# Shaping an antibody Fv against a bacterial CSD domain-containing protein

The starting design was an antibody Fv modelled against the strands and a loop of a bacterial cold-shock domain (CSD) protein. All structures and outcomes here are computed predictions, plausible but untested by experiment.

Target sequence: MPPRAAGTVRWFDGSRGYGYIRSENGQEIFVHYTSIMGGGIQNLHEGDRVEFALEETVRGLQATQVVRLN

Starting design: VH: EVQLVQSGAEVKKPGESLKISCKGSGYTFTNSNIGWVRQMPGKGLEWMGDIFLKISYITYSEKFKVQVTISADKSISTAYLQWSSLKASDTAMYYCARLTLIIRNGKKELKVYWGQGTLVTVSS VL: DIVMTQTPLSLSVTPGQPASISCRSSQSLLEISGGTYLHWYLQKPGQSPQLLIYKVSNRASGVPDRFSGSGSGTDFTLKISRVEAEDVGVYYCSQINPFSSTFGQGTKVEIK

The predicted pose of the binder on its target:
């Protein structure tokens, strides 16, 4: 079971379908809209609190299975 | 077998346009990138930018973002690097590289596949 | 962009002797999970580059165990325990993140 982390959406570009989550550890984690549970690209906004799994890619960690908490 | 095949060498004059290609074969990848790397004669490697083919997500080096255009045709697994107006200083070898993660024994291993290079010569 | 600085830029080695190449980044490469996306490549004369070491210390498939990588934060090292003739070429460190990738200047390794 992949570990879950929490964070706050720093920004999300709904037209391009990606953005960044600032984790509680202070790192910035890339998120692509295809990783957001239950919604399309407009489900994330700056300031949203989220829970997610970390997944390693060639460009670093990405947030997957992203669930909005608020 | 994963293979990247680049278009052939080019001899051009300043002011001309150019589009070179990098075609992937023998693969299907979900989290891979095609990157473009310049190597000027006698010089080191310089990253120019990347494209995620699946979503057409493009990133550029600050140095190159106003000088070239990166694009792709996903239906034929091909990435492109394009100049609207070449300069003599664009004379270089241009490589494409595909970065991908494969799973081996429960761990992700990085694989990098390089094209053979495309030599671009720009001279008056 | 993150600047990657290699030292030395050129290295002449007696066969069988060790070699060490330093790579310094302009900012920390440490990620939230402890991963560090610092890679080493070798470009042999007349060839495309090839991956040697990924994520600081992992040897790529087929790379001999005389190659090792280490480091953290901003300071990284590639070591060749016993340089062989086939190791001649230019070595590059590289970093990658979601928005960019950068290479060091390269270190030319020659046999003297």
């Amino acid at each position: 079971m992949p570990p879950r982390a929490a964070g706050t959406v720093r920004w999300f570009d709904g037209s391009r379908g990606y953005g960044y989550i600032r984790s509680e550890n202070g790192q910035e984690i890339f998120v692509h809209y295809t990783s957001i549970m239950g919604g399309g690209i407009q489900n994330l906004h700056e300031g949203d609190r989220v829970e997610f799994a970390l997944e390693e890619t060639v460009r670093g960690l990405q947030a997957t299975q992203v669930v909005r908490l608020n | 077998e994963v293979q990247l095949v680049q278009s052939g060498a080019e001899v051009k004059k300043p002011g001309e346009s150019l589009k070179i290609s990098c075609k992937g074969s023998g693969y299907t990848f979900t989290n891979s990138n095609i990157g473009w790397v310049r190597q000027m004669p006698g010089k080191g490697l310089e990253w120019m930018g990347d494209i995620f083919l699946k979503i057409s997500y493009i990133t550029y080096s600050e140095k190159f973002k106003v000088q070239v255009t990166i694009s792709a045709d996903k239906s034929i697994s091909t990435a492109y690097l394009q100049w609207s107006s070449l300069k003599a200083s664009d004379t270089a070898m241009y490589y494409c590289a595909r970065l991908t993660l494969i799973i081996r024994n429960g761990k992700k291993e990085l694989k990098v596949y390089w094209g053979q290079g495309t030599l671009v010569t720009v001279s008056s | 962009d993150i600047v990657m600085t290699q030292t030395p830029l050129s290295l002449s080695v007696t066969p069988g002797q060790p070699a060490s190449i330093s790579c310094r980044s302009s900012q920390s490469l440490l990620e939230i999970s402890g991963g560090t996306y610092l890679h080493w490549y070798l470009q042999k004369p007349g060839q495309s580059p090839q991956l040697l070491i990924y994520k600081v210390s992992n040897r790529a498939s087929g790379v001999p165990d005389r190659f090792s990588g280490s480091g953290s934060g901003t300071d990284f090292t590639l070591k060749i325990s016993r340089v062989e003739a086939e190791d001649v070429g230019v070595y590059y460190c590289s970093q990658i993140n979601p928005f960019s990738s950068t290479f060091g200047q390269g270190t030319k390794v020659e046999i003297k």

HC and LC mark the binder's heavy and light chains, and residues without a chain label belong to the target. Numbering is sequential along each chain, not by an antibody scheme.

The Fv surrounded the target loop V58–G60. HC N33, HC L99, HC L101 and HC L110 enclosed V58, while R59 formed a salt bridge with HC D50 and hydrogen bonds with the CDR-L3 backbone. Nearby, E56 paired with LC K55 and LC Y37. CDR-H2 and CDR-L3 covered the aromatic strand residues Y18, Y20, F30 and H32, and CDR-L1 lay against Q27 and L61.

## Trial 1: HC F52H/I55V and LC N97S

HC F52H/I55V with LC N97S was predicted to bind about as well as the start, which remained the baseline. In CDR-H2, HC H52 lost a marginal contact with Q62, and the shorter HC V55 left H32 and only grazed T34. LC S97 kept the backbone hydrogen bond to R59, a bond that needs no particular side chain.

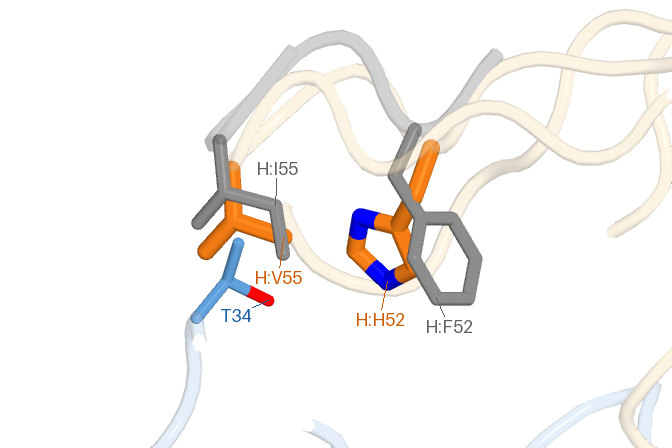
HC I55V/F52H near target T34, with old side chains gray, new ones orange and target residues blue. Only one of the repeated predictions is pictured each time, with dashes for its possible hydrogen bonds; the text counts only contacts that most of the models share.

## Trial 2: HC L99F

HC L99F in CDR-H3 was predicted to be harmless, but brought no gain and was not kept. Phenylalanine rested against V58 as leucine had, suggesting room for a larger hydrophobic group but no reward for it.

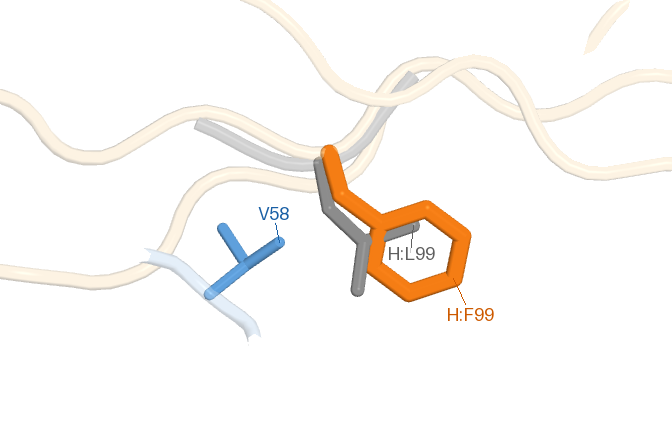
HC L99F beside target V58.

## Trial 3: HC D50F

HC D50F was expected to hurt and was set aside. This CDR-H2 replacement removed the carboxylate paired with R59, and the variant could not be placed reliably on the target. A bulky, neutral ring was probably a poorer partner for the positive arginine.

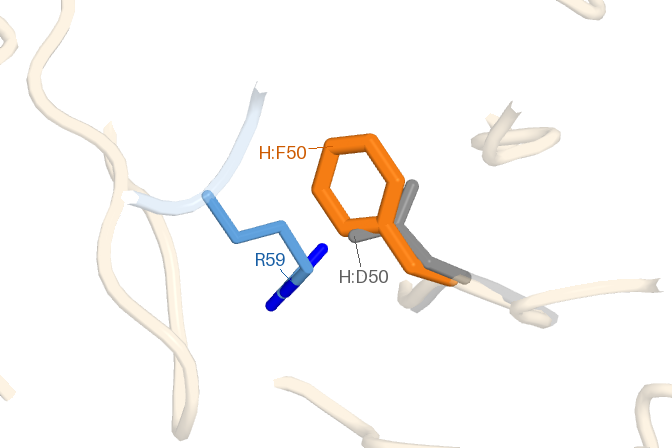
HC D50F laid onto the earlier design's pose, with target R59.

## Trial 4: HC I55V

With HC I55V alone, the Fv was predicted to bind better and became the baseline. Isoleucine had leaned on H32, whereas valine, one carbon smaller, settled against the helical residue T34. The other replacements in trial 1 may therefore have masked a benefit.

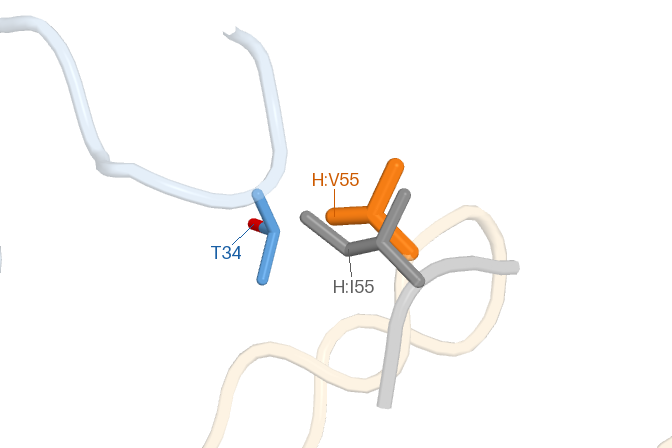
HC I55V beside target T34.

## Trial 5: HC D50N/Y57I and LC S33E

HC D50N/Y57I with LC S33E was predicted to bind far more weakly and was dropped. The original residues had met R59, H32 and L61, respectively, and the variant had no dependable pose. Neutralizing the partner of R59, removing a ring and putting charge beside a leucine could each have contributed.

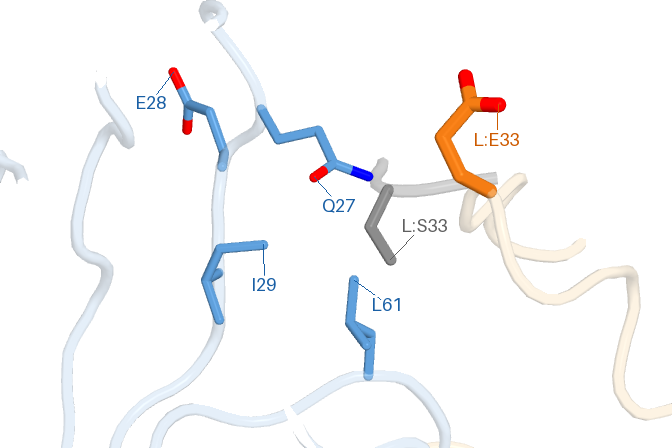
LC S33E laid onto the earlier design's pose, with target Q27, E28, I29 and L61.

## Trial 6: HC Y57F

HC Y57F was predicted to be harmful, so tyrosine stayed. In this baseline the CDR-H2 ring lay against H32, and it remained there without its hydroxyl. The contacts did not explain the loss.

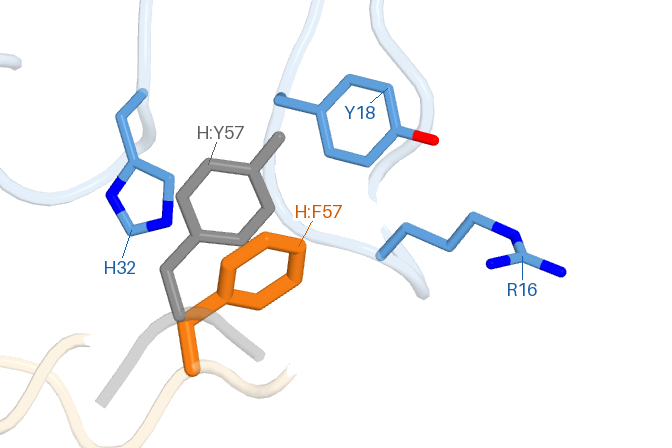
HC Y57F among target R16, Y18 and H32.

## Trial 7: HC N33Y/L53T/Y57F

Predicted binding was about the same with HC N33Y/L53T/Y57F, and the baseline stood. In CDR-H1, the larger HC Y33 reached R59 as well as V58, while HC F57 touched Y18 as well as H32. HC position 53 made no lasting contact in either form. The broader packing may have offset the cost seen in trial 6.

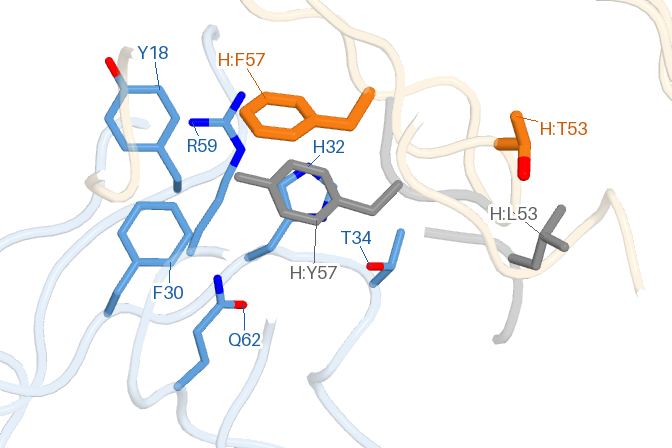
HC Y57F/L53T with target Y18, F30, H32 and R59.

## Trial 8: LC N97E

The LC N97E variant was predicted to bind worse and was discarded. A faint CDR-L3 contact with R59 became a backbone hydrogen bond, but LC I32 came away from E28 and LC S33 from L61. Those CDR-L1 losses may have outweighed the bond, and the new charge formed no salt bridge in return.

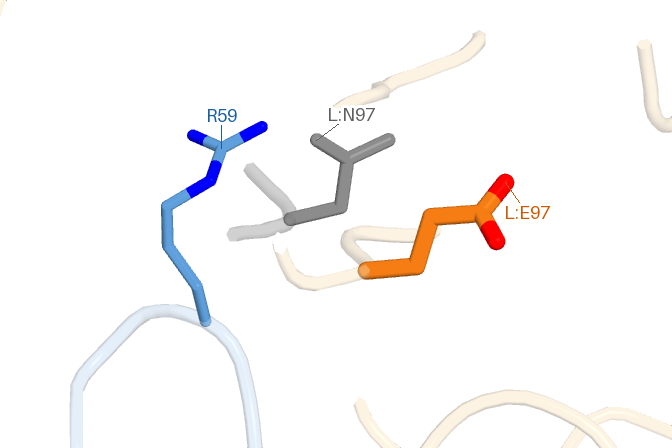
LC N97E beside target R59.

## Trial 9: HC D50V/F52W/L101M

HC D50V/F52W/L101M was expected to hurt greatly and was not carried forward. No trustworthy pose emerged. The variant gave up the salt bridge to R59, enlarged a ring that had no stable target contact, and exchanged the leucine spanning E56, T57 and V58 for a more flexible methionine. Loss of HC D50, shared with trials 3 and 5, was a likely contributor.

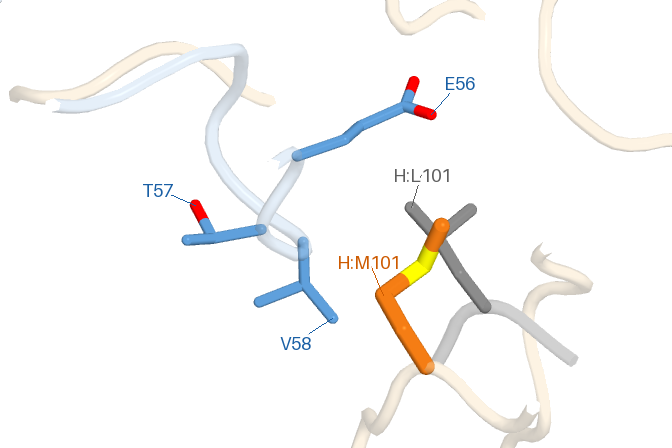
HC L101M with target E56, T57 and V58.

## Trial 10: HC N33R and LC S33R/K55R

With HC N33R and LC S33R/K55R, the Fv was predicted to bind far worse, leaving the baseline unchanged. The old residues had touched V58 and L61 and formed the salt bridge to E56, but the variant's placement was uncertain. Long, positive arginines may have crowded these sites or repelled R59, though none was tested separately.

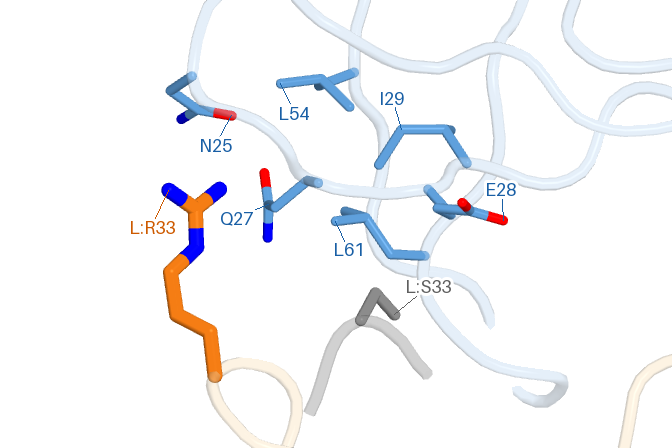
LC S33R laid onto the earlier design's pose, with target Q27, E28, I29 and L61.

## Trial 11: HC N33E

HC N33E was predicted to make little difference and was not adopted. Glutamate kept the V58 contact and added packing and a salt bridge with R59, against which HC D50 now packed too. Burying a charge costs favorable interactions with water, which may have cancelled the gain.

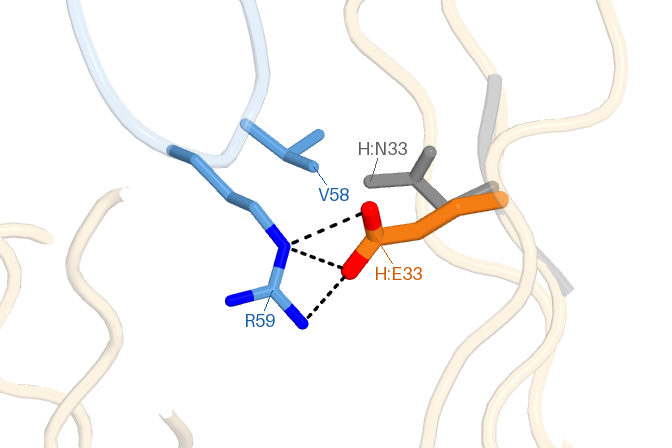
HC N33E beside target V58 and R59.

## Trial 12: LC P98M

LC P98M was predicted to be helpful and entered the baseline. In CDR-L3, proline had touched F30 and made a backbone hydrogen bond to R59. Methionine lacked that bond in this model but stretched across F30, R59, G60 and Q62. Its longer, flexible side chain probably filled the space between the aromatic surface and the loop more fully.

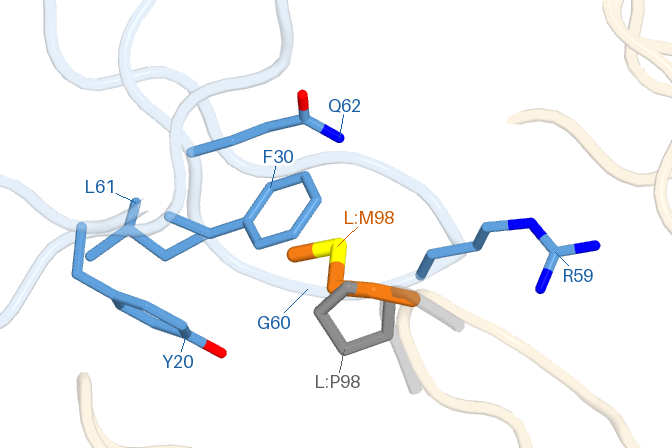
LC P98M with target F30, R59, G60 and Q62.

## Trial 13: LC G35N

LC G35N gave a variant predicted to bind more weakly, so glycine stayed. Glycine had made no consistent contact from this CDR-L1 position, and asparagine only brushed E56. The pose also shifted: HC N33 engaged R59 and HC V55 moved from T34 to F30, while HC Y57 lost H32 and LC I32 lost Y20. The rearrangement apparently cost more than it returned.

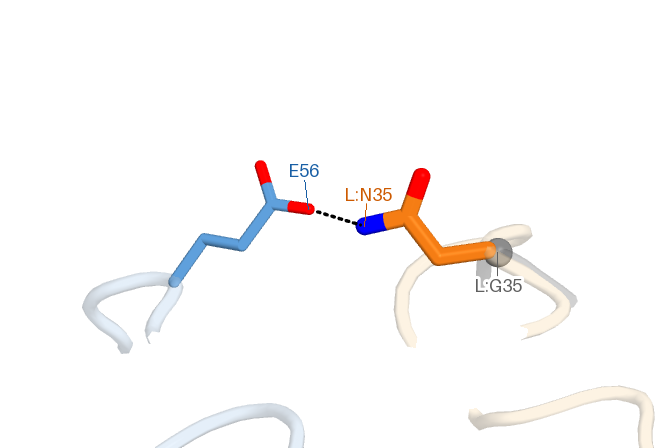
LC G35N near target E56, with the old binder laid onto the new pose.

## Trial 14: LC Y37H

LC Y37H was expected to hurt and was left out. The CDR-L1 tyrosine had hydrogen-bonded to E56 and lain against E56 and G60. Histidine kept G60 but bonded to the V58 backbone instead, probably being too short to reach E56. LC S33 also lost its backbone bond to Q27, and new contacts of HC T59 with R59 and HC L110 with V58 did not appear to compensate.

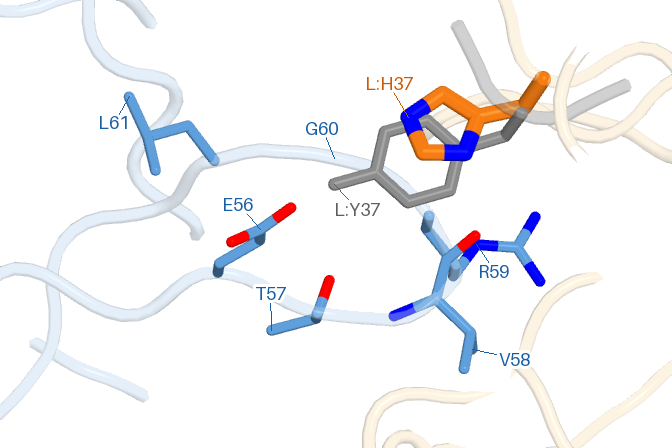
LC Y37H beside target residues E56 through L61.

## Trial 15: HC V55I/Y57F and LC I32S

HC V55I/Y57F with LC I32S was predicted to bind more tightly and became the baseline. HC I55 returned from T34 to H32, while HC F57 moved from H32 to the rings of Y18 and F30. The small, polar LC S32 gave up Y20 but stayed against E28 and hydrogen-bonded to its backbone. Elsewhere, HC N33 engaged R59, HC F52 met T57 and LC M98 left G60.

Earlier single replacements had favored HC V55 and HC Y57. Either the serine outweighed their removal or the residues fitted better in combination, and this trial could not separate the two.

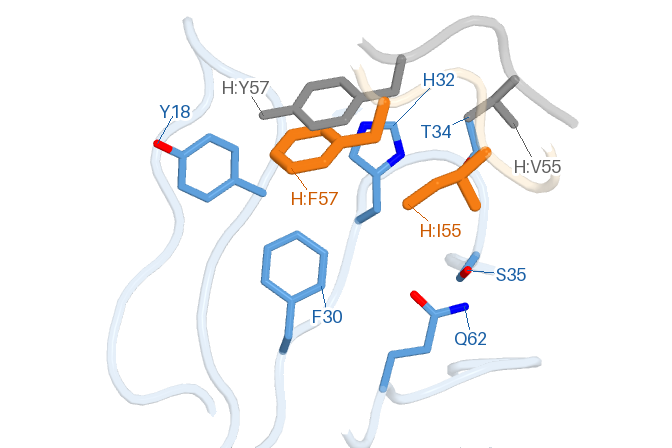
HC Y57F/V55I with target Y18, F30, H32 and T34.

## Trial 16: LC S32N

LC S32N was predicted to be neutral, and serine was retained. Asparagine lost the E28 contacts and LC S33 its backbone bond to Q27, while LC Y37 gained packing against E56 and V58. The hydrogen bond to E28 thus seemed dispensable, at least when other contacts adjusted.

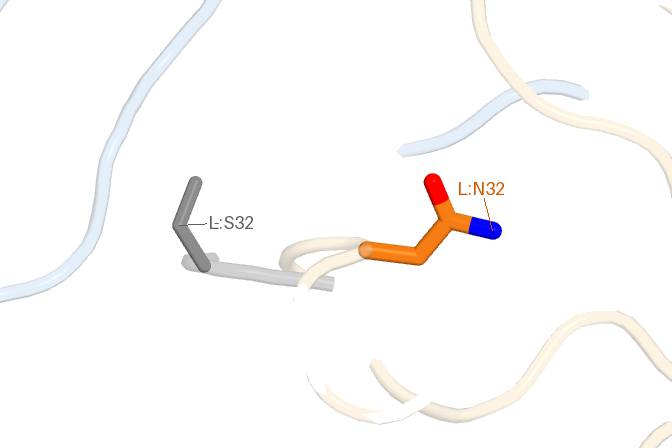
LC S32N, with no target residue close enough to be drawn.

## Trial 17: LC G35N

On this baseline, LC G35N was expected to help, and it was kept. Where glycine had offered no contact, the amide now hydrogen-bonded to E56. LC S32 also gained packing against Q27, although LC S33 lost its backbone bond there. The contrast with trial 13 suggested that the replacements of trial 15 had positioned asparagine to reach its partner.

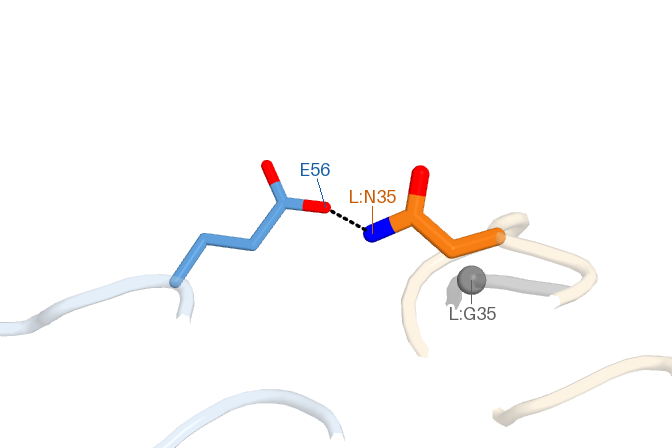
LC G35N beside target E56.

## Trial 18: LC M98F

The LC M98F variant was predicted to bind about equally well, so methionine stayed. Both residues lay against F30 and R59 and made a backbone-to-backbone bond with R59. Phenylalanine added G60, L61 and further backbone bonding to R59, and HC F52 also met R59. The contacts did not show why this brought no gain.

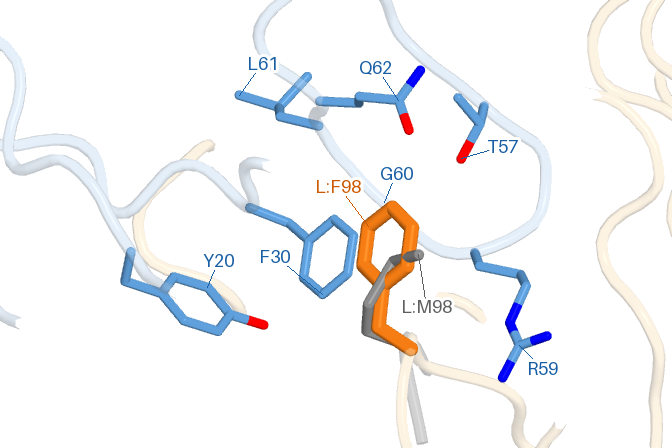
LC M98F with target F30, R59, G60 and L61.

## The final design and what the target wants

The best design came from trial 17 and was predicted to bind far better than the start, with a confidently modelled interface. It carried HC Y57F and LC I32S/G35N/P98M, HC position 55 having returned to isoleucine.

Final design: VH: EVQLVQSGAEVKKPGESLKISCKGSGYTFTNSNIGWVRQMPGKGLEWMGDIFLKISFITYSEKFKVQVTISADKSISTAYLQWSSLKASDTAMYYCARLTLIIRNGKKELKVYWGQGTLVTVSS VL: DIVMTQTPLSLSVTPGQPASISCRSSQSLLESSGNTYLHWYLQKPGQSPQLLIYKVSNRASGVPDRFSGSGSGTDFTLKISRVEAEDVGVYYCSQINMFSSTFGQGTKVEIK

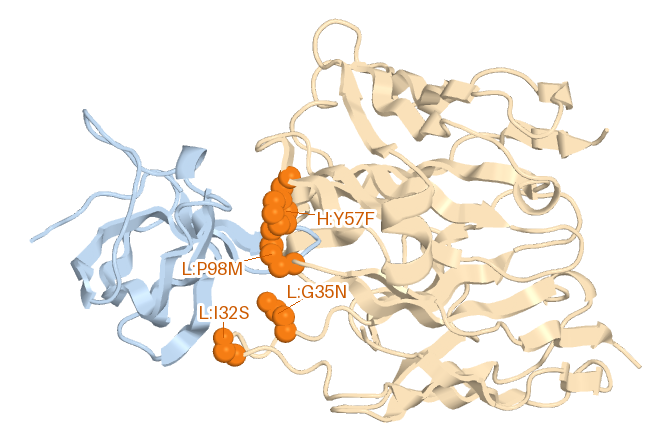
The final complex, with the target pale blue, the binder pale orange and side chains that differ from the start as orange spheres.

The predictions favored a hydrophobic cradle for V58, built from HC L99, HC L101 and HC L110, with polar partners for the charged residues on either side. E56 took a positive charge from LC K55 and hydrogen bonds from LC Y37 and LC N35, while HC K108 held its backbone. R59 was met by HC N33, HC T59 and the CDR-L3 backbone. Aspartate was also favored at HC position 50: every variant lacking it was predicted to bind worse, although its salt bridge was absent from the final model.

On the aromatic strands, the predictions favored nonpolar cover, with HC I55 on H32, HC F57 on Y18 and F30, LC F99 across Y18, Y20 and F30, and methionine or phenylalanine at LC position 98. Serine and asparagine served about equally at LC position 32. The choices at HC positions 55 and 57 and LC position 35 depended on the surrounding design.

The predictions argued against histidine at LC position 37, glutamate at LC position 97 and introducing several arginines together around the loop. Extra bulk against V58 or another salt bridge to R59 brought no predicted gain.